An isoleucine on a β-strand of bacterial small ribosomal subunit protein uS17 offered an antibody two things at once: a hydrophobic side chain to cover and a backbone open to hydrogen bonding. Several arginines surrounded it on this target. The binder was an antibody Fv, numbered here sequentially along each chain. All structures and binding changes below were predicted by computation, and none was observed experimentally.

Target sequence: MKQNQARKQTRIGVVIGTKMQKTVTVLVERQVQHPLYKKFIRRKKKYLAHDEYEKCKVGDVVRIVETRPISKRKRWRVQEIIGLSPSKEKTIEEKKNDTSSDTSQSS

Starting design: VH: DVKLVESGGGLVKLGGSLKLSCAASGFTLSSYIMSWVRQTPEKRLELVATIFPSFDLKYHPDTMKGRFTISRDNAKNTLYLQMSSLKSEDTALYYCARSLEEDSTEIAYWGQGTTLTVSS VL: DVVMTQTPLSLPVSLGDPASISCRSSQSLLLSDGDNLLHWYLQKPGQSPKLLIYKASNRASGVPDKFSGSGSGTDFTLKISRVEAEDQGVYFCSQSLKGRITFGGGTKLEIK

Predicted starting complex, target first:
């Protein structure tokens, strides 16, 4: 069987919910062309994705991959955590600045 | 046909600033993972920045962070790289790059590049 | 950062002979779905890099079948079954985990 002929769809989005066991809600934004008016519009869609090890947190940027149904409504699985959303990244940057300034000014 | 045309390179003094542009045609720029990659005089290839389709999420390597900012203007189908606090090691040929498919991370299409030279 | 180590740095080859280039990564490039995010590029003199092989073993459009990629995890190989003059240039491996792309140092292939 040639694995390179299987079409696995993936999506990149932001985790917006983690309240269910081993399940995250991922918000994906895509820019699509309206078929009639030909203008580009932004569409947002929520996906339920399996997070086997419960490593995802709200604000994480993740790649999800289409898979066999894990449950009645879960057809996606978290493939990797890519990074942090801009707002969460700003919070971490502010913490780094606070801790580093005390040690760098001793002279 | 996918076409990427970089512009805006030139000679800049240490500590200076410069904005590179990449005009894209043949595809919708906002649908793909886009990158800036530079080739140093020693011929090493280094990622400078990546921008993702979803929410215009961005990645900059630590050595570029705070100095370089990737952005795009979807109405103009144009990718940008704003560079500041330029150092001599930033001298390189800068390529605009696109992924193979909308949801893939490899680079498949490269422009011809635009040269940045940072002089003391 | 994922460090990519390429060997050899220089590869002189007789016309018509096979060639092999090795690439090693500091982290596994194998995703849970079986894909290896390891890619190969050829940069001919005076040109931009061009994609040869993506995801370890898939040839890009228009790439001759004399180029083949293999390996998984951390160790990867590019093979050229019969080297011709137009194959000269610098070969790069690259990883793309999380879109945080890094490149190997390159292998310069020359006809001796």
């Amino acid at each position: 069987m040639k694995q390179n002929q299987a079409r696995k769809q993936t999506r990149i989005g932001v985790v917006i919910g983690t309240k269910m066991q081993k399940t995250v809600t991922v918000l994906v934004e895509r820019q699509v062309q309206h078929p009639l008016y030909k203008k580009f519009i932004r569409r947002k869609k929520k996906y339920l994705a399996h997070d086997e090890y419960e490593k995802c947190k709200v604000g994480d940027v993740v790649r999800i991959v289409e898979t066999r149904p894990i449950s009645k409504r879960k057809r996606w699985r978290v493939q990797e955590i890519i990074g942090l959303s801009p707002s969460k990244e700003k919070t971490i940057e502010e913490k780094k600045n606070d801790t580093s300034s005390d040690t760098s000014q001793s002279s | 046909d996918v076409k990427l045309v970089e512009s805006g390179g030139g000679l800049v003094k240490l500590g200076g600033s410069l904005k590179l542009s990449c005009a894209a045609s043949g595809f919708t720029l906002s649908s793909y993972i886009m990158s800036w990659v530079r080739q140093t005089p020693e011929k090493r290839l280094e990622l400078v920045a990546t921008i993702f389709p979803s929410f215009d999420l961005k990645y900059h390597p630590d050595t570029m962070k705070g100095r370089f900012t990737i952005s795009r203007d979807n109405a103009k189908n144009t990718l940008y790289l704003q560079m500041s606090s330029l150092k001599s090691e930033d001298t390189a040929l800068y390529y605009c790059a696109r992924s193979l498919e909308e949801d893939s991370t490899e680079i498949a299409y490269w422009g011809q590049g635009t040269t940045l030279t940072v002089s003391s | 950062d994922v460090v990519m180590t390429q060997t050899p740095l220089s590869l002189p080859v007789s016309l018509g002979d096979p060639a092999s280039i090795s690439c090693r990564s500091s982290q596994s490039l194998l995703l849970s779905d079986g894909d290896n995010l390891l890619h190969w590029y050829l940069q001919k003199p005076g040109q931009s890099p061009k994609l040869l092989i993506y995801k370890a073993s898939n040839r890009a459009s228009g790439v001759p079948d004399k180029f083949s990629g293999s390996g998984s995890g951390t160790d990867f190989t590019l093979k050229i079954s019969r080297v011709e003059a137009e194959d000269q240039g610098v070969y790069f491996c690259s990883q793309s985990l999380k879109g945080r792309i890094t490149f190997g140092g390159g292998t310069k292939l020359e006809i001796k």

In the starting design, which served as the first lead, heavy-chain CDR-H2 covered that isoleucine, target I12, and CDR-H3 reached target T10, R30 and R63. The light chain met target K8 and the stretch from R77 to I82.

## Trial 1: CDR-L1 and CDR-L3

According to the model, light-chain S32A+L97F likely diminished binding. Light-chain S32 had hydrogen-bonded to target R77, and light-chain L97 had grazed target E80. Alanine lacks the hydroxyl and phenylalanine needs more room, but the variant could not be placed reliably on the target, so neither explanation could be checked. The starting design remained the current lead.

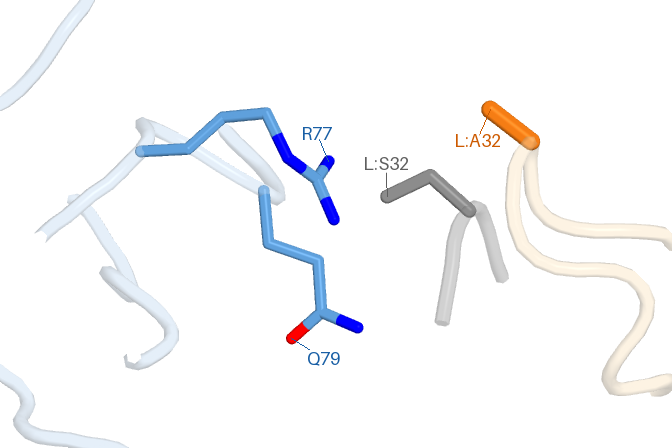
Light-chain S32A is shown near target R77 and Q79, with the old side chain gray, the new one orange and target residues blue. Each close-up shows one of several predicted models, with close polar atoms joined by dashes; only those that persist from model to model count as bonds in the text.

## Trial 2: CDR-L1

Light-chain L31I appeared to have no effect on predicted binding. The leucine had rested against target Q79, whereas the isoleucine only brushed target E80. The binder also shifted, bringing heavy-chain F55 onto target K44 and breaking the salt bridge between heavy-chain E102 and target R30. These changes may have offset each other, and the mutation was not kept.

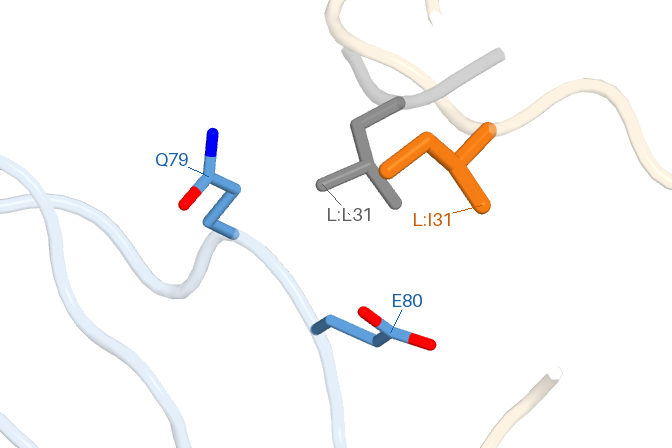
Light-chain L31I is shown beside target Q79 and E80.

## Trial 3: CDR-H2 and CDR-H3

The complex bearing heavy-chain S54T+E101D+S104D was predicted to be tighter than that of the current lead. Heavy-chain T54 preserved the serine's hydrogen bonds to the backbone of target I12 and E29 and, with its extra methyl group, also packed against I12. Heavy-chain D101 formed a salt bridge to target R7, where the glutamate had lacked a stable partner. Heavy-chain position 104 exchanged a faint contact with target R63 for faint ones with R7 and T10.

Closer packing and a better fit to the basic surface were both plausible causes, but could not be separated. All three mutations were carried forward.

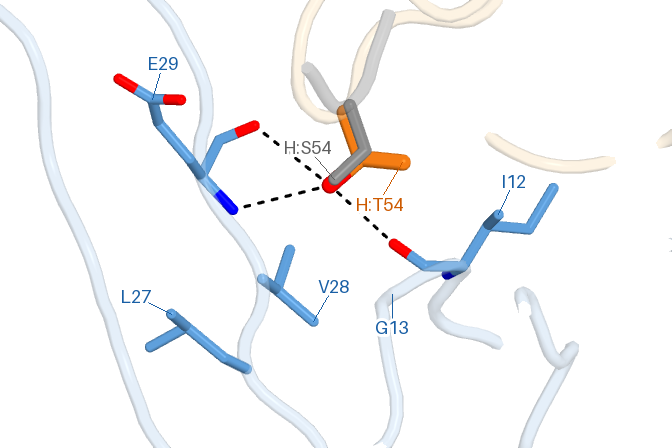
Heavy-chain S54T is shown with target I12, G13, L27, V28 and E29.

## Trial 4: CDR-H2

From what the model indicated, heavy-chain P53R likely enhanced binding. Like the proline, the arginine packed against target R30, but it also placed a positive charge near target R11 and R30. Heavy-chain D103 gained a hydrogen bond to the target I12 backbone and lost one to target R63, while heavy-chain E102 lost its salt bridge to target R30.

Like charges normally repel, so the direct contacts did not explain the gain. Removing the proline may have let the loops settle differently. The mutation was retained.

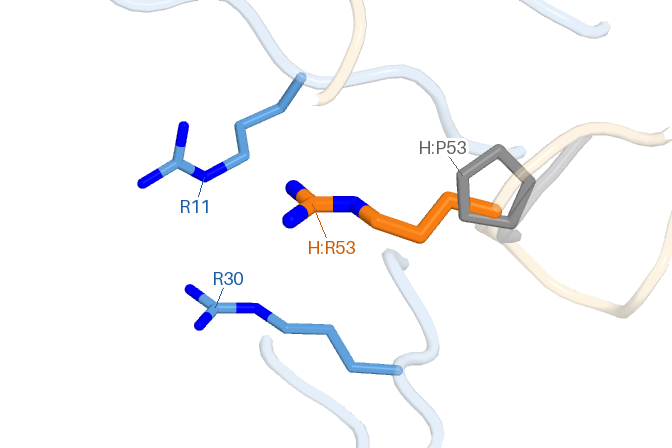
Heavy-chain P53R is shown beside target R11 and R30.

## Trial 5: The light-chain loops

Light-chain S32K+S61D+L97I appeared to leave modelled binding unchanged. The lysine lay against target Y53, replacing the serine's slight contacts with target V78 and Q79. The aspartate added a hydrogen bond to target N4, and the isoleucine skimmed target E80 as the leucine had. The new contacts were perhaps too peripheral to matter, and the current lead stood.

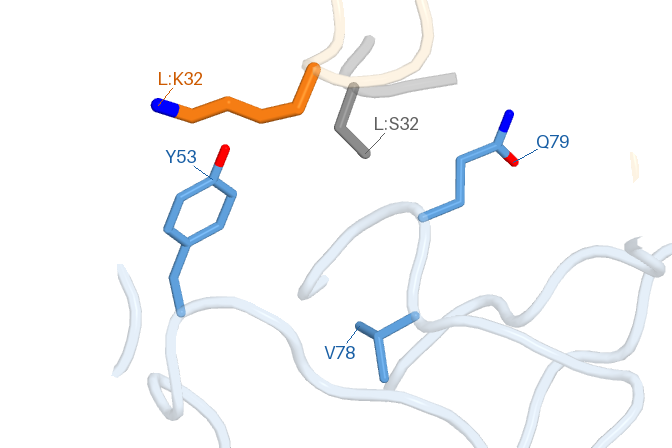
Light-chain S32K is shown with target Y53, V78 and Q79.

## Trial 6: CDR-H2 and CDR-H3

With heavy-chain F52Y+E102D, the computed complex was likely tighter than with the current lead. The tyrosine covered target I12 as the phenylalanine had. The glutamate had scarcely reached target R11, whereas the aspartate formed a salt bridge with it and packed against target Q9. The backbone of heavy-chain D103 also gained a hydrogen bond to target T10.

The shorter acid may have held its charge in a better position, although it was not tested alone. Both mutations were carried forward.

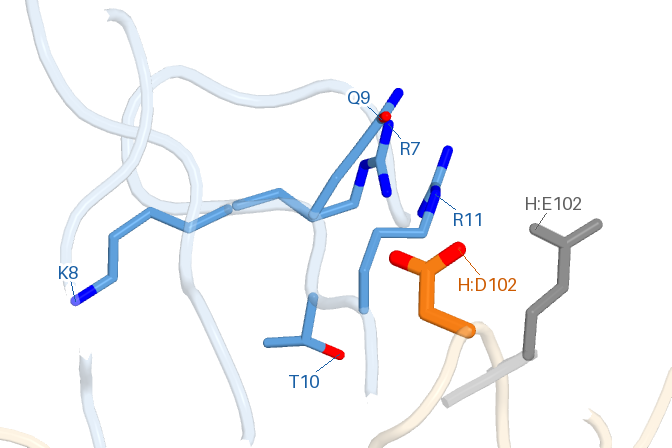
Heavy-chain E102D is shown along target R7 to R11.

## Trial 7: CDR-H3 and CDR-L1

By the model's account, heavy-chain D102G+D103F with light-chain S32D likely diminished binding greatly. The glycine gave up the contacts with target Q9 and R11. The phenylalanine lay against target T10 and R11 but lost the hydrogen bonds that heavy-chain D103 had made to target T10 and the I12 backbone.

New salt bridges, from light-chain D32 to target R77 and from heavy-chain D104 to target R63, did not compensate, suggesting that the placement of the acids mattered. The variant was discarded.

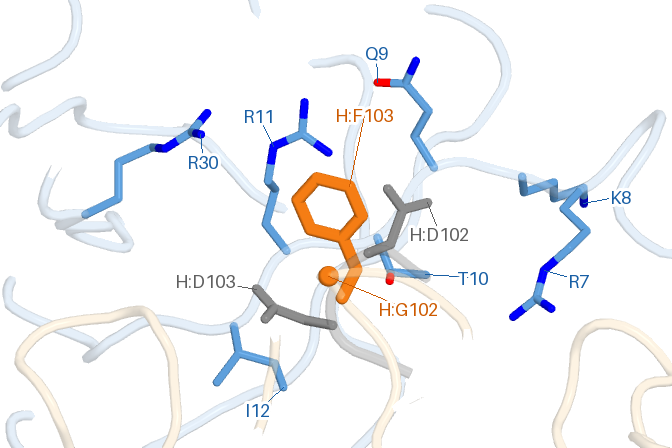
Heavy-chain D102G+D103F is shown with target R7 to I12 and R30.

## Trial 8: CDR-L3

Light-chain K98N+R100Y appeared to make no difference to predicted binding. The asparagine kept the lysine's backbone hydrogen bond to target E80 and traded packing on target I82 for hydrogen bonds to the backbone of I81 and G83. The tyrosine rested on target G83, replacing the arginine's hydrogen bond to the I82 backbone. One set of contacts seemed to substitute for another, and neither mutation was kept.

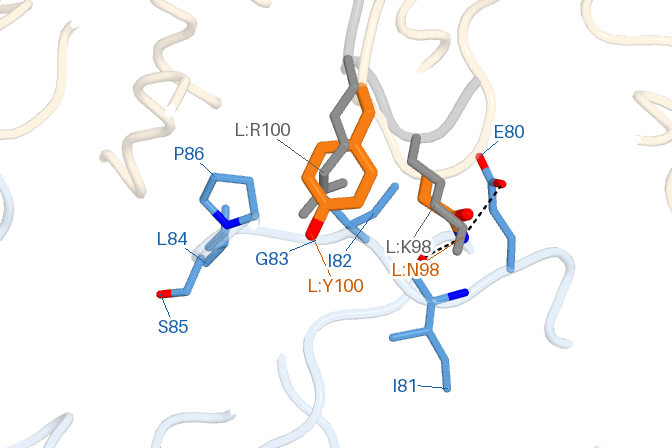
Light-chain K98N+R100Y is shown along target E80 to P86.

## Trial 9: CDR-H1

The modelled complex bearing heavy-chain T28V was likely no different in strength from that of the current lead. Exchanging a hydroxyl for a methyl group turned a glancing contact with target F40 into nonpolar packing. That chemistry suits an aromatic ring, but the patch may have been too small to count. The threonine stayed.

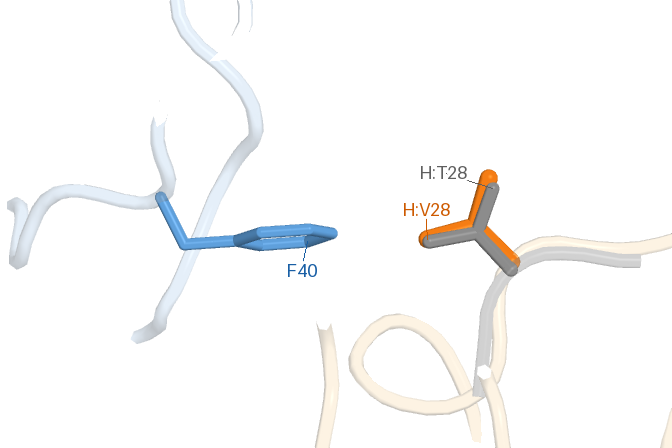
Heavy-chain T28V is shown beside target F40.

## Trial 10: CDR-H3

The model indicated that heavy-chain D103N likely diminished binding by a large margin. The asparagine still contacted target T10 and R11, and its backbone bonded to target R63, but it neither packed against target I12 nor bonded to that residue's backbone. Nearby, heavy-chain D102 lost its salt bridge to target R11, and heavy-chain D104 its backbone hydrogen bond to target T10.

Asparagine is nearly the same size as aspartate but neutral, so this single mutation suggested that the carboxylate helped seat the whole loop. The aspartate was retained.

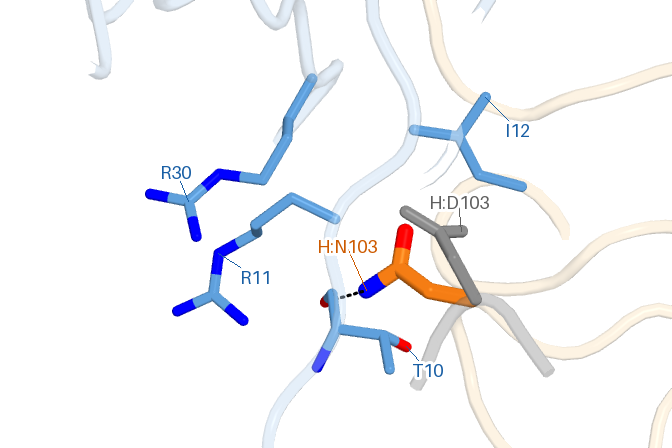
Heavy-chain D103N is shown with target T10, R11, I12 and R30.

## Trial 11: CDR-H2 and CDR-H3

Heavy-chain R53D+T54S+S99Y appeared to impair predicted binding. The aspartate replaced a like-charge contact with a salt bridge to target R30, the serine kept the threonine's contacts, and heavy-chain position 99 still had no stable partner. However, the binder shifted, and heavy-chain D102 lost its salt bridge to target R11. That disturbance may have outweighed the new charge pair, though no single mutation could be blamed. The current lead was unchanged.

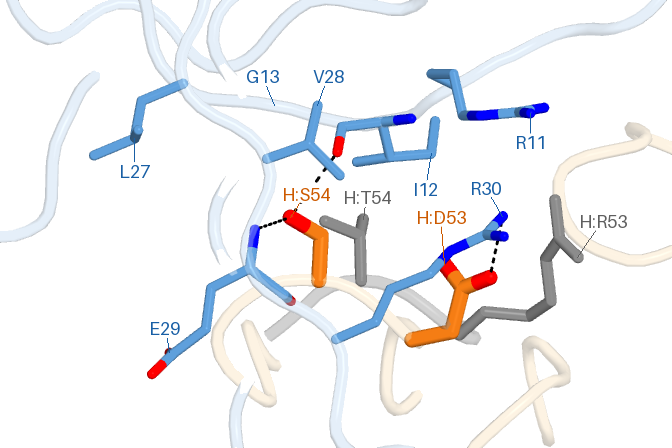
Heavy-chain R53D+T54S is shown with target R11 to G13 and L27 to R30.

## Trial 12: CDR-H2, CDR-H3 and CDR-L3

The complex bearing heavy-chain Y52F+L100V and light-chain R100H was predicted to be about as tight as that of the current lead. The phenylalanine still covered target I12 and also reached L84, while the valine, like the leucine, made no lasting contact. The histidine lost the arginine's hydrogen bond to the target I82 backbone. The hydroxyl of heavy-chain Y52 thus seemed dispensable, at least in this combination. None of the mutations was adopted.

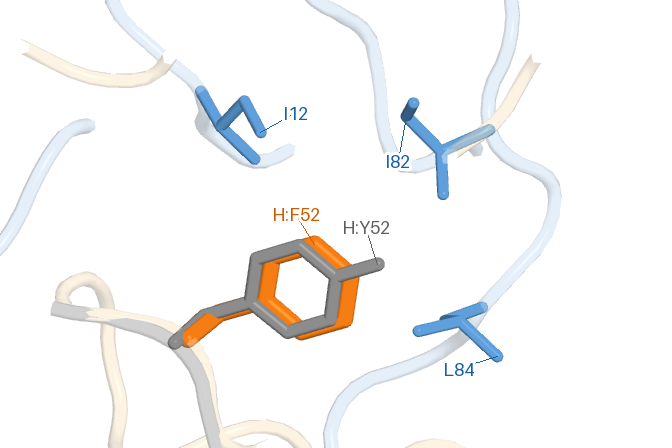
Heavy-chain Y52F is shown with target I12, I82 and L84.

## Trial 13: CDR-H3 and CDR-L3

According to the model, heavy-chain D101Y+T105M with light-chain L97N likely had no effect on binding. Heavy-chain D101 no longer held a steady contact in the current lead, and its replacement packed against target R7. The methionine only brushed target I12 and R63, and the asparagine target E80, as their predecessors had. These loosely engaged positions seemed tolerant, and the current lead stood.

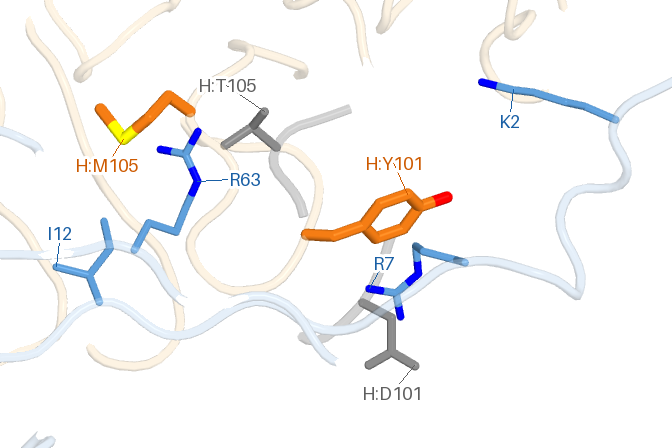
Heavy-chain D101Y+T105M is shown with target K2, R7, I12 and R63.

## Trial 14: CDR-H3 and CDR-L1

Heavy-chain D103N with light-chain L31T+D35K appeared to impair computed binding severely. The asparagine again lost hold of target I12, contacting T10 and R63 instead. The binder shifted, and heavy-chain Y52 left target I12 for V61 and I82. The threonine lost the leucine's packing on target Q79 and E80, and the lysine found no partner. Heavy-chain D103N alone had caused a large predicted loss, so the light-chain contribution was unclear. The variant was dropped.

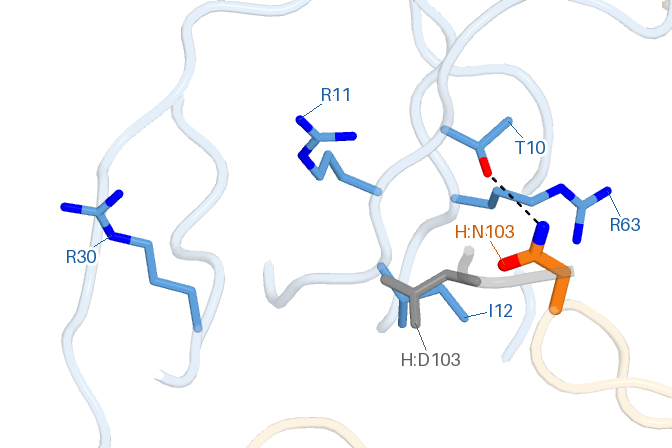
Heavy-chain D103N is shown with target T10 to I12, R30 and R63.

## Trial 15: CDR-H1 and CDR-H3

With heavy-chain S30G+D102E+D104S, the modelled complex was likely looser than with the current lead. The glycine lost a hydrogen bond to the target Q31 backbone. The glutamate, despite keeping the charge, held neither target Q9 nor R11. The new serine merely grazed target T10, to which the aspartate had hydrogen-bonded. Any of these losses could have contributed, and the mutations were not kept.

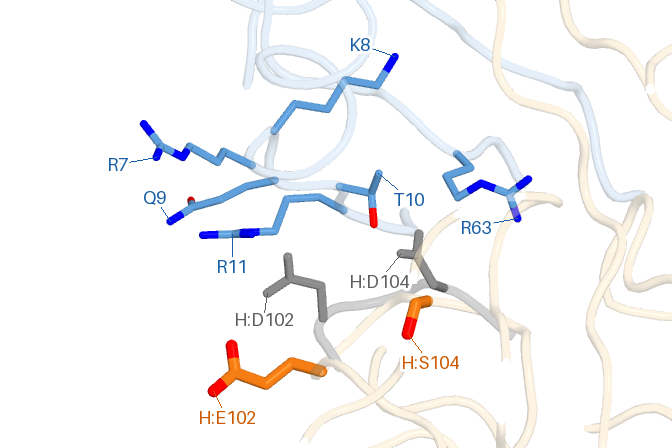
Heavy-chain D102E+D104S is shown with target R7 to R11 and R63.

## Trial 16: CDR-H2 and CDR-H3

By the model's estimate, heavy-chain Y52F+R53D+D102E likely diminished binding sharply. The phenylalanine stayed on target I12 and added I82. Both new acids formed salt bridges with target R30, and heavy-chain position 102 left target Q9 and R11. Heavy-chain D103 and D104 lost their hydrogen bonds to target T10, while new ones formed between CDR-H3 and target R63. Attraction to R30 may have drawn the loop out of register. The current lead was retained.

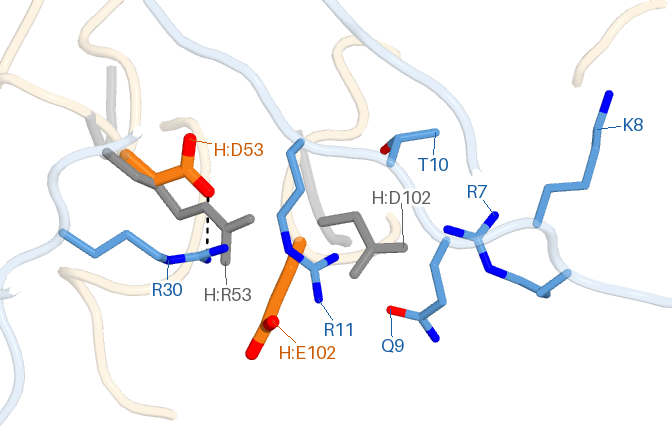
Heavy-chain R53D+D102E is shown with target R7 to R11 and R30.

## Trial 17: CDR-H1, CDR-H2 and CDR-L1

Heavy-chain T28V+L57M with light-chain D35E appeared not to alter predicted binding. The valine again packed against target F40, the methionine took over the leucine's contact with target V61, and the glutamate stayed at the fringe near target Q79. These conservative exchanges largely preserved the local chemistry, and none was carried forward.

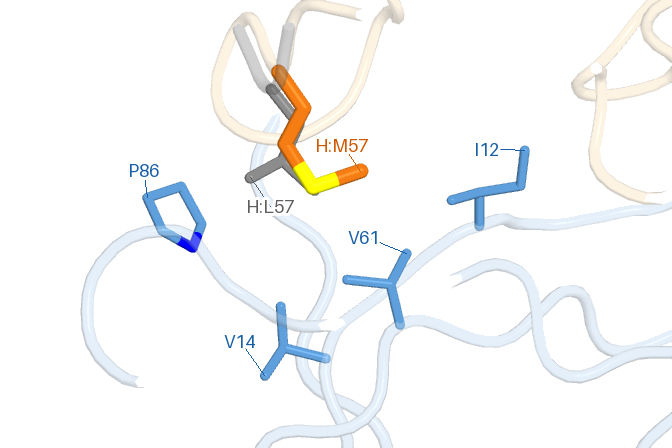
Heavy-chain L57M is shown with target I12, V14, V61 and P86.

## The final design and what the predictions favored

The best design came from trial 6 and carried heavy-chain F52Y+P53R+S54T+E101D+E102D+S104D with an unchanged light chain. It was predicted to bind far better than the starting design, and its interface was modelled with confidence.

Final design: VH: DVKLVESGGGLVKLGGSLKLSCAASGFTLSSYIMSWVRQTPEKRLELVATIYRTFDLKYHPDTMKGRFTISRDNAKNTLYLQMSSLKSEDTALYYCARSLDDDDTEIAYWGQGTTLTVSS VL: DVVMTQTPLSLPVSLGDPASISCRSSQSLLLSDGDNLLHWYLQKPGQSPKLLIYKASNRASGVPDKFSGSGSGTDFTLKISRVEAEDQGVYFCSQSLKGRITFGGGTKLEIK

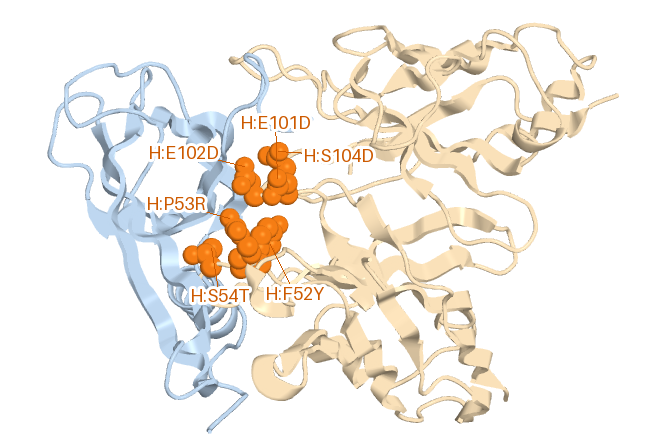
The final complex is shown with the target pale blue, the binder pale orange and side chains that differ from the start as orange spheres.

The predictions favored short acidic side chains at heavy-chain positions 102 to 104, laid along target Q9 to I12. The evidence was clearest for heavy-chain D103, since its neighbors changed only in combinations. In heavy-chain CDR-H2, the favored arrangement had an aromatic ring at 52 over target I12, arginine at 53 against target R30, and a small hydroxyl-bearing residue at 54 bonded to the backbone of target I12 and E29. Hydrophobic heavy-chain F55 and L57 covered target V14, L27 and V61, although F55 was never varied. Light-chain L31, D33, K98 and R100 engaged target K8 and Q79 to I82, but no variant with light-chain mutations improved predicted binding.

The predictions argued against replacing heavy-chain D103, even with asparagine. They also disfavored the combinations that put glycine or glutamate at heavy-chain 102 or aspartate at heavy-chain 53. Extra peripheral contacts brought no predicted gain, and new salt bridges did not make up for loosening the hold on target T10, R11 and I12.